How does a small helical protein grip a surface that mixes aromatic rings, exposed strand backbone and scattered charges? Rings need cover from water, while polar groups need partners to replace the water they lose. That is the problem at this site on methylated-DNA--protein-cysteine methyltransferase, a DNA repair protein, from Clavispora lusitaniae.

Target: MKVYYWYVGSELFEGLAGCDSDGTLVYLSLGQWQFLVDVVKRDFLPVKRNHELLAGHPDKQSDGTKETLALLSEILGNPANIDRIGRKIRLRYIFGTSFQRKVWDTLMTIKMGETLTYSEVAARAGGKKGASRAAGHACGANRIALLVPCHRVVSSAGALTGYRWGIDVKRQLLDTERQAAKKGL

Starting 66-residue minibinder: MTDKKRLKLFRKHAKRIEELENLIKDPKLKKEALNVFAVIFDEAPDEKTIEKEFEKGMKKFKKKAQ

Folding the sequences together gives this model.
């Protein structure tokens, strides 16, 4: 299966998206693009047997890819819209274990303005007692920022203990979402 | 040309790409430039071609950013 990577961005956030030929999203990272190119090439090493990572050609975008990239740019420009706009984007997991994918599905049920603890996520994902550390590891293994909202998971004390794309980004996302939820946006 | 050598060559120019990224204010121009550079580093047949096309692209996009 071929996965094409693309720059995505707005004035607020920028990142790197990985899509199949039809625009189904399989990868989204946040940060400076040249650093993210290095990271995506390393992230695809374990899946190289079944997935070929290719640079996207600007002149050869399918209609599905054009739509996905435009929706991502809108979300990156206003993260309060993650849930509303994210529903329009098809997702497919190509990474992770069976348990990790159950965790990621659980994350997608957390609404804007709400959070869960790692233990609550573990329990909802069908994890055994004491699986909160494994749920934390699954959150860190997430390769689809925003749409698989691992930024909405916090410690039992409410602390921000980590985020693949930077704790400052996680804090900014949570603050944005909390304010939007208070306003009913 | 090997994927390892391509990545080394990309890393060699990463700082200059970052500087261009910061120079470009227009998100549409930034998208065009960065996607073009990805294709150059991943698909050009050899190091000499990568260097030539990268320098050509840098001149083009710096001019458009003005």
């Amino acid at each position: 299966m071929k996965v094409y990577y693309w720059y995505v961005g707005s004035e607020l956030f920028e990142g790197l998206a990985g899509c199949d030929s039809d625009g189904t999203l399989v990868y989204l990272s946040l940060g400076q693009w040249q650093f993210l190119v290095d990271v995506v090439k390393r992230d695809f090493l374990p899946v190289k047997r079944n997935h070929e990572l290719l640079a996207g050609h600007p002149d050869k975008q399918s209609d599905g890819t054009k739509e996905t990239l435009a929706l991502l740019s809108e979300i990156l420009g206003n993260p309060a819209n993650i849930d509303r706009i994210g529903r329009k984007i098809r997702l497919r997991y190509i990474f992770g274990t069976s348990f990790q994918r159950k965790v990621w599905d659980t994350l997608m049920t957390i609404k804007m303005g709400e959070t869960l603890t790692y233990s609550e996520v573990a329990a909802r994902a069908g994890g055994k007692k004491g699986a909160s550390r494994a749920a934390g590891h699954a959150c860190g293994a997430n390769r689809i920022a925003l749409l698989v909202p691992c930024h909405r998971v916090v410690s039992s004390a409410g602390a921000l203990t980590g985020y693949r794309w930077g704790i400052d980004v996680k804090r900014q996302l949570l603050d944005t979402e909390r304010q939007a939820a208070k306003k009913g946006l | 040309m090997t994927d390892k050598k391509r990545l080394k060559l990309f890393r060699k120019h990463a700082k200059r790409i970052e500087e261009l990224e910061n120079l470009i204010k227009d998100p549409k121009l930034k998208k065009e430039a960065l996607n073009v550079f990805a294709v150059i580093f991943d698909e050009a047949p050899d190091e000499k071609t990568i260097e030539k096309e990268f320098e050509k692209g840098m001149k083009k996009f710096k001019k458009k950013a003005q």

Structures and outcomes here all come from computer prediction, with nothing measured at the bench. Each design mutates the incumbent, the best binder so far. Target residues are always labelled as such; all others are the binder's.

## Design 1

Q: Could Glu18 to Met with Glu43 to Asp tighten the hold?

A: No, the predicted hold is far looser. Met18 in helix 1 still meets target Gln34. Asp43 in helix 2 keeps the hydrogen bond to target His57 but loses the packing against it, and Asn35 leaves target Pro58. These small losses hardly explain the drop.

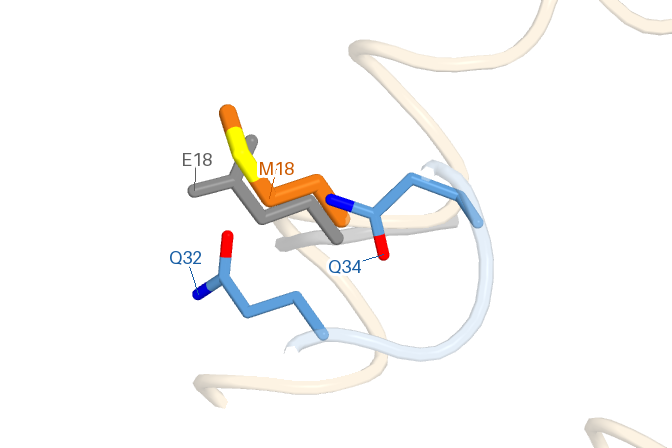
Glu18 to Met near target Gln32 and Gln34, with the old side chain gray, the new orange and the target blue. Throughout, dashed lines are the polar contacts of just the one model drawn; the discussion ignores those that don't recur across predictions.

## Design 2

Q: Should Ala14 to Ile with Asp42 to Ala bind better or worse?

A: Far worse, with no reliable placement predicted. Ala14 only grazes target Gln34, but Asp42 in helix 2 hydrogen-bonds to target Tyr5 and pairs with target Lys41. Alanine can do neither, though isoleucine may share the blame.

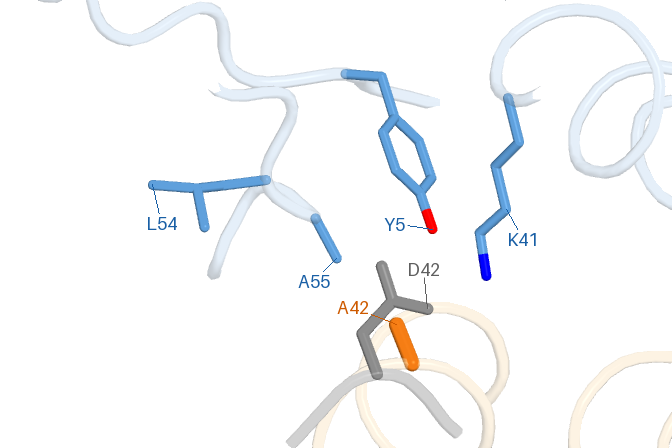
Asp42 to Ala near target Tyr5 and Lys41.

## Design 3

Q: Is Leu7 to Tyr with Asn35 to His beneficial, detrimental or neutral?

A: Strongly detrimental in the model, which cannot settle on a pose. Leu7 in helix 1 is peripheral, whereas Asn35 in helix 2 hydrogen-bonds to the backbone of target Tyr7. A ring may not reproduce that amide's geometry.

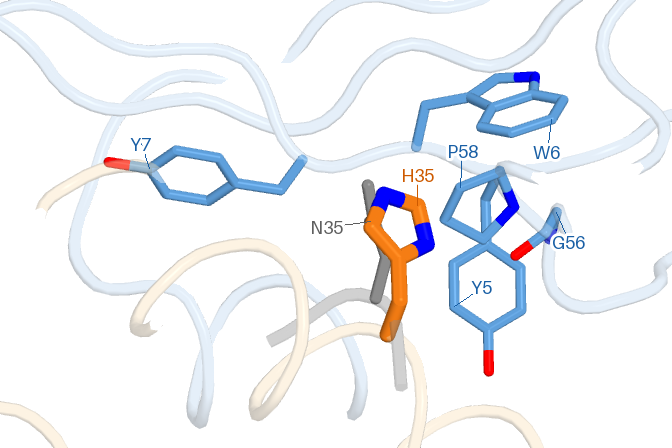
Asn35 to His near target Tyr7 and Pro58.

## Design 4

Q: Might Leu34 to Phe with Asp42 to Glu strengthen the grip?

A: No, the computed grip is far weaker and the pose uncertain. Leu34 in helix 2 nestles against target Tyr7 and Trp33, where a ring may not fit. Glu42 keeps the charge but changes its reach.

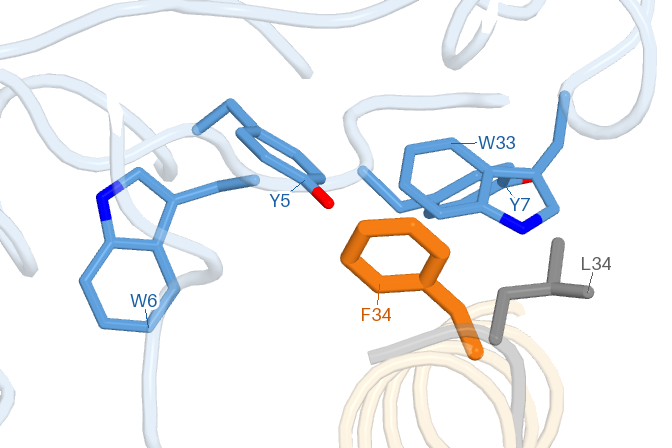
Leu34 to Phe near target Tyr7 and Trp33.

## Design 5

Q: Before ordering Leu7 to Arg with Ala38 to Ile, should we expect better or worse binding?

A: Predicted binding drops sharply, and placement is unreliable. Leu7 only brushes target Asp38 and Lys41. Ala38 in helix 2 lies against target Tyr5 and Trp33, perhaps leaving no room for a branched side chain.

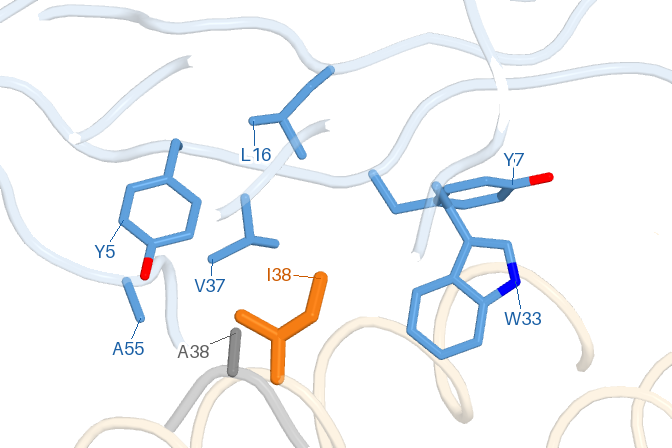
Ala38 to Ile near target Tyr5 and Trp33.

## Design 6

Q: Which label suits Asp3 to Glu with Lys30 to Gln?

A: Detrimental, heavily so, with no dependable pose predicted. In the incumbent, Asp3 pairs with target Lys48 and Lys30 rests on target Tyr7. Such mild substitutions offer no clear explanation.

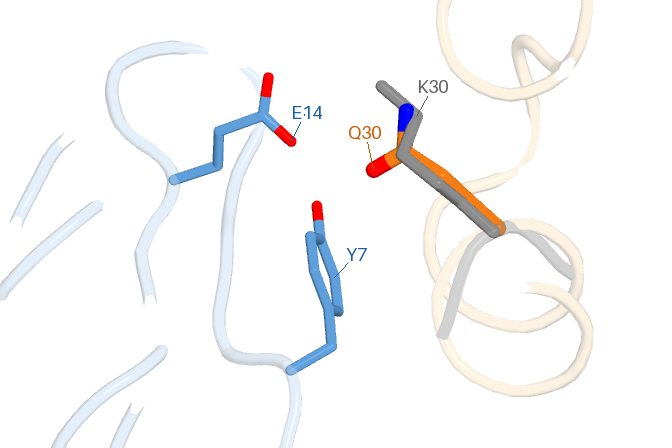
Lys30 to Gln, overlaid on the earlier pose, near target Tyr7 and Glu14.

## Design 7

Q: Could Arg11 to Glu with Ala38 to Glu hold more tightly?

A: No, the modelled hold is far looser, and the binder finds no clear position. Glu11 puts an acid where arginine paired with target Asp38. Glu38 brings bulk and charge against target Tyr5 and Trp33, plausibly crowding them.

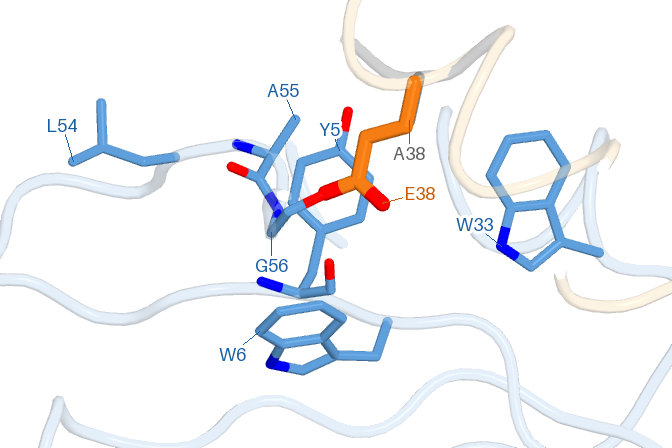
Ala38 to Glu, overlaid on the earlier pose, near target Tyr5 and Trp33.

## Design 8

Q: Does Leu7 to Glu with Lys31 to Phe bind better or worse?

A: Better; predicted binding improves, making this the incumbent. Lys31 in helix 2 met only target Tyr7, while Phe31 covers target Tyr7, Val8, Gly9, Ser10 and Glu14. A flat ring suits the surface that glycine leaves open. Glu7 sits near the like charge of target Asp38, so phenylalanine is the likelier contributor.

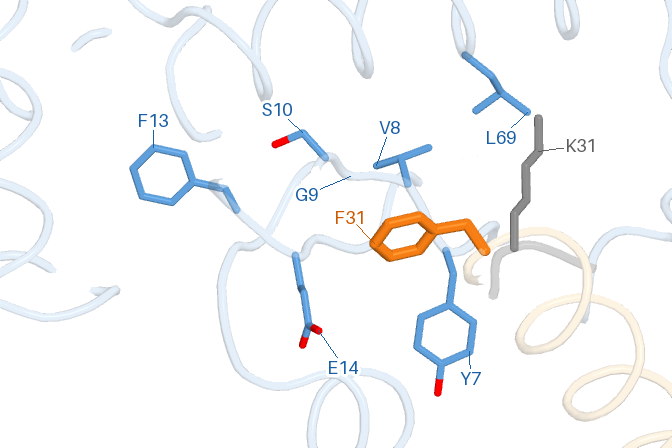
Lys31 to Phe near target Tyr7, Val8, Gly9 and Glu14.

## Design 9

Q: Is Glu21 to Asp with Val36 to Met beneficial, detrimental or neutral?

A: Detrimental, as computed. Old and new side chains alike only skim the target, position 21 at its Trp33 and position 36 at its Pro58. Asp42 loses its hydrogen bond to target Tyr5, which may matter.

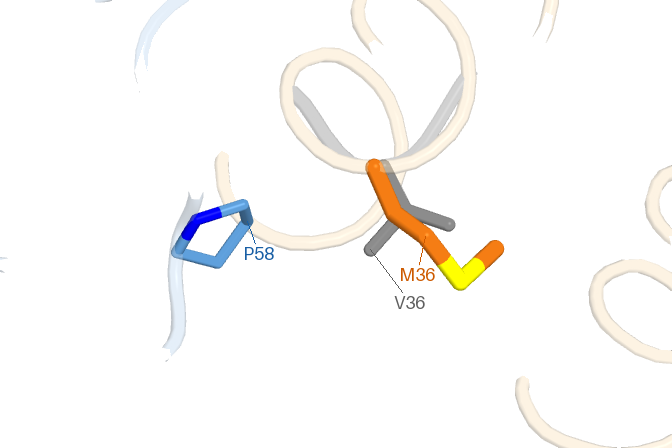
Val36 to Met near target Pro58.

## Design 10

Q: Would Lys25 to Trp with Leu34 to Tyr tighten the hold?

A: No, it is predicted to be far looser, with an unresolved pose. Lys25, in the loop, hardly reaches target Glu11. Position 34 again receives a ring, suggesting that target Tyr7 and Trp33 prefer leucine's shape.

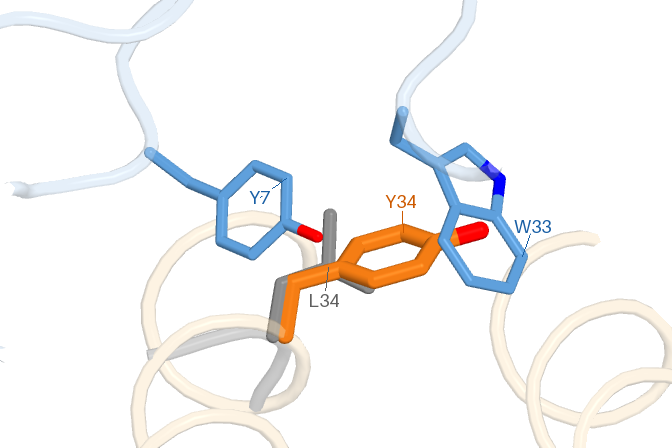
Leu34 to Tyr, overlaid on the earlier pose, near target Tyr7 and Trp33.

## Design 11

Q: Should we expect better or worse binding from Arg11 to Lys with Phe31 to Leu?

A: Far worse, and the model cannot place the binder reliably. Lysine could in principle retain the salt bridge to target Asp38, but leucine lacks the broad face that Phe31 lays along the target strand.

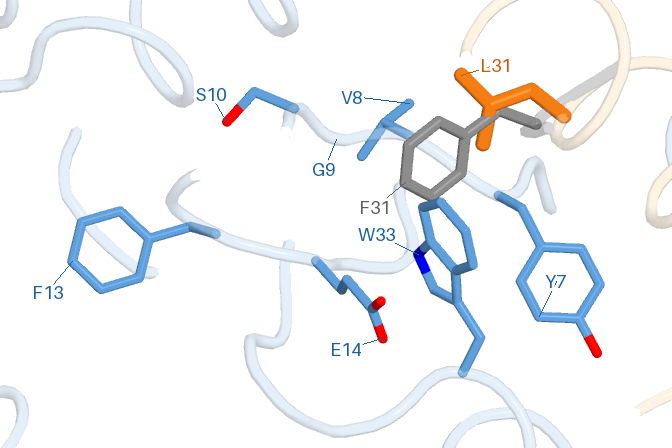
Phe31 to Leu near target Tyr7, Val8 and Gly9.

## Design 12

Q: How would you label Phe31 to Leu with Asp42 to Tyr?

A: Detrimental in the prediction, though a pose survives. Leu31 reaches only target Tyr7 and Val8. Tyr42 trades the hydrogen bond and salt bridge for packing against target Val37 and Lys41. So neither Phe31 nor Asp42 is indispensable for a pose.

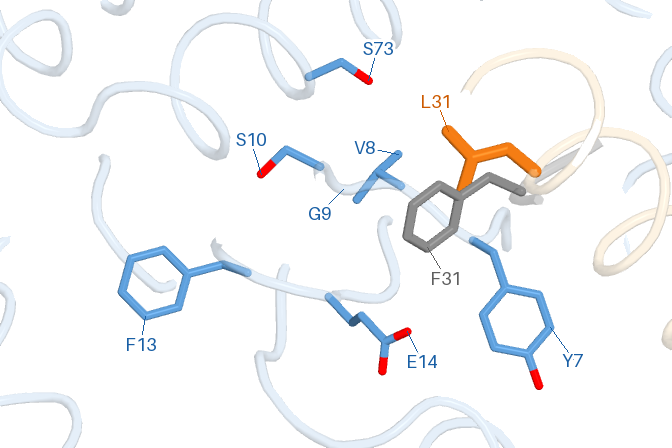
Phe31 to Leu near target Tyr7 and Val8.

## Design 13

Q: Could Asn35 to Val with Glu43 to Ser improve the grip?

A: No, the predicted grip is far weaker and the placement doubtful. Valine's side chain cannot hydrogen-bond to the backbone of target Tyr7, and serine is probably too short to reach target His57.

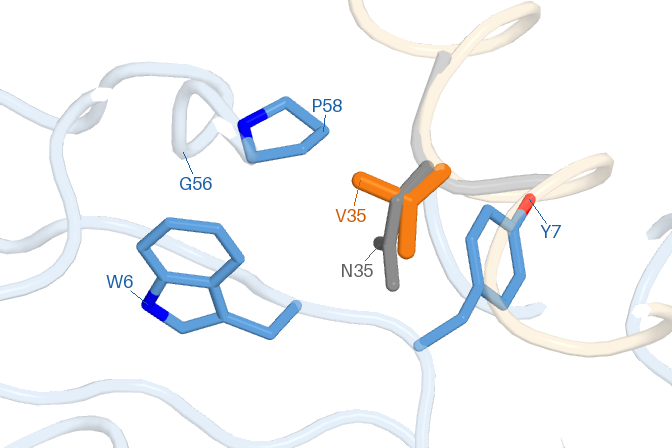
Asn35 to Val, overlaid on the earlier pose, near target Trp6 and Tyr7.

## Design 14

Q: Would an order of Phe31 to Tyr with Asn35 to Phe bring better or worse binding?

A: Computed binding drops steeply, without a trustworthy pose. Tyr31 adds a hydroxyl to a closely fitted ring. Phe35 removes the amide that bonds to target Tyr7, a loss shared by every Asn35 replacement so far.

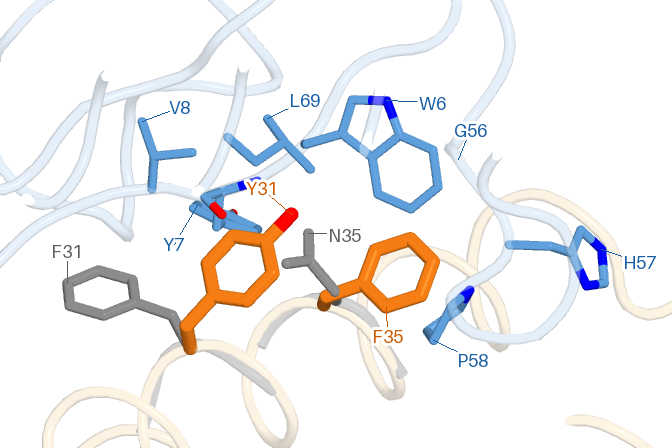
Phe31 to Tyr and Asn35 to Phe, overlaid on the earlier pose, near target Trp6, Tyr7 and Val8.

## Design 15

Q: Is Ile17 to Leu with Lys30 to Ser beneficial, detrimental or neutral?

A: Severely detrimental in the model, leaving the pose uncertain. Leucine reshapes the helix 1 contact with target Trp33, and serine cannot keep the salt bridge that Lys30 now makes with target Glu14. Either could matter.

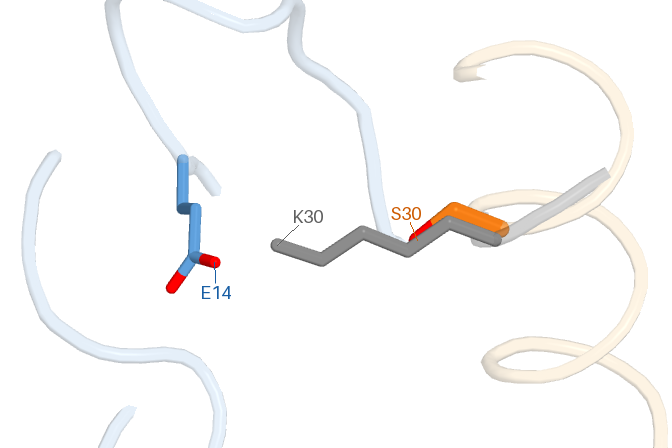
Lys30 to Ser, overlaid on the earlier pose, near target Glu14.

## Design 16

Q: Might Ile17 to Ala with Phe31 to Ile hold more tightly?

A: No, the predicted hold is far looser. Ala17 loses touch with target Trp33. Ile31 reaches that ring and keeps target Val8 and Gly9, but abandons target Tyr7, Ser10 and Glu14. Both mutations appear to give up useful cover.

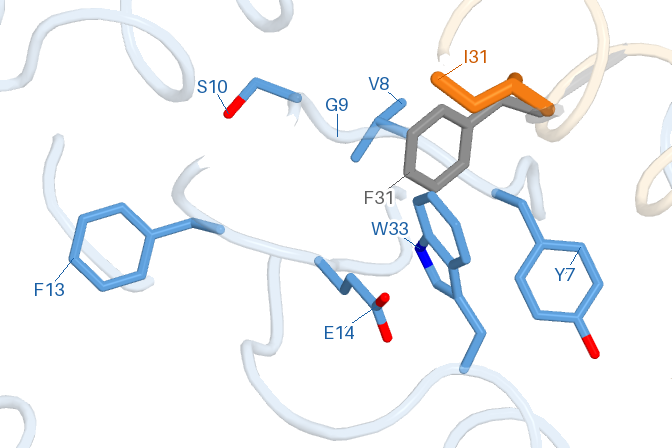
Phe31 to Ile near target Val8, Gly9 and Trp33.

## Design 17

Q: Does Glu21 to Tyr with Glu32 to Tyr bind better or worse?

A: Better; modelled binding improves, and this becomes the incumbent. Glu21 only grazed target Trp33, but Tyr21 lies against it and hydrogen-bonds to target Glu14. Glu32 had no stable contact, while Tyr32 covers target Pro58 and hydrogen-bonds to target Asp59. Each swaps an acid near a target acid for a ring and a donor, although their shares cannot be separated. The gain comes despite Arg11 and Lys30 losing their salt bridges.

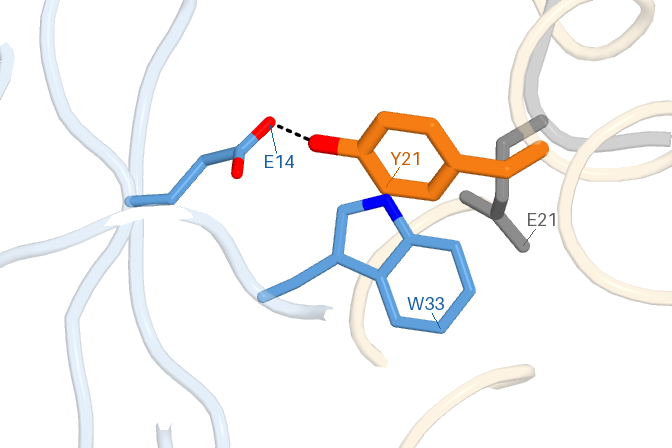
Glu21 to Tyr near target Glu14 and Trp33.

## Design 18

Q: Which label fits Asp3 to Glu with Pro27 to Leu?

A: Neutral by prediction, so the incumbent stays. Glu3 just reaches target Lys41, and Leu27 adds target Ser10 to proline's contact with target Glu11. New hydrogen bonds from Glu18 and Asn35 may be offset as Tyr21 and Phe31 lose packing against target Glu14.

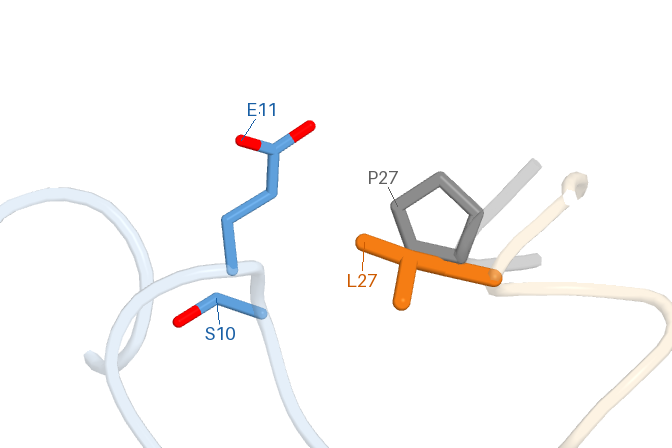
Pro27 to Leu near target Ser10 and Glu11.

## What this target wants

Design 17 is the best overall, carrying Glu7, Tyr21, Phe31 and Tyr32 in a confidently predicted complex.

Final binder: MTDKKREKLFRKHAKRIEELYNLIKDPKLKFYALNVFAVIFDEAPDEKTIEKEFEKGMKKFKKKAQ

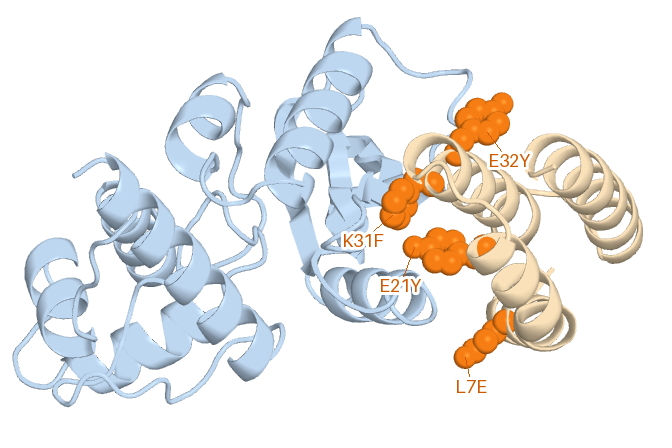
The final complex, with the target pale blue, the binder pale orange and the side chains changed from the start as orange spheres.

Because mutations come in pairs, each preference is an inference. The predictions favor an interface carried mainly by helix 2: Phe31 across target Tyr7 to Gly9, Leu34 against target Tyr7 and Trp33, and a small Ala38 beside target Tyr5. They favor an amide at position 35 for the target's strand backbone, and a short acid at 42 for target Tyr5 and Lys41. Around this core, Ile17 and Tyr21 cover target Trp33, Tyr32 covers target Pro58, and both tyrosines offer hydroxyls to target acids.

The predictions argue against rings at 34, bulk at 38, aliphatic replacements for Phe31, shortening Glu43, and giving up the polar contacts of Asn35 or Asp42.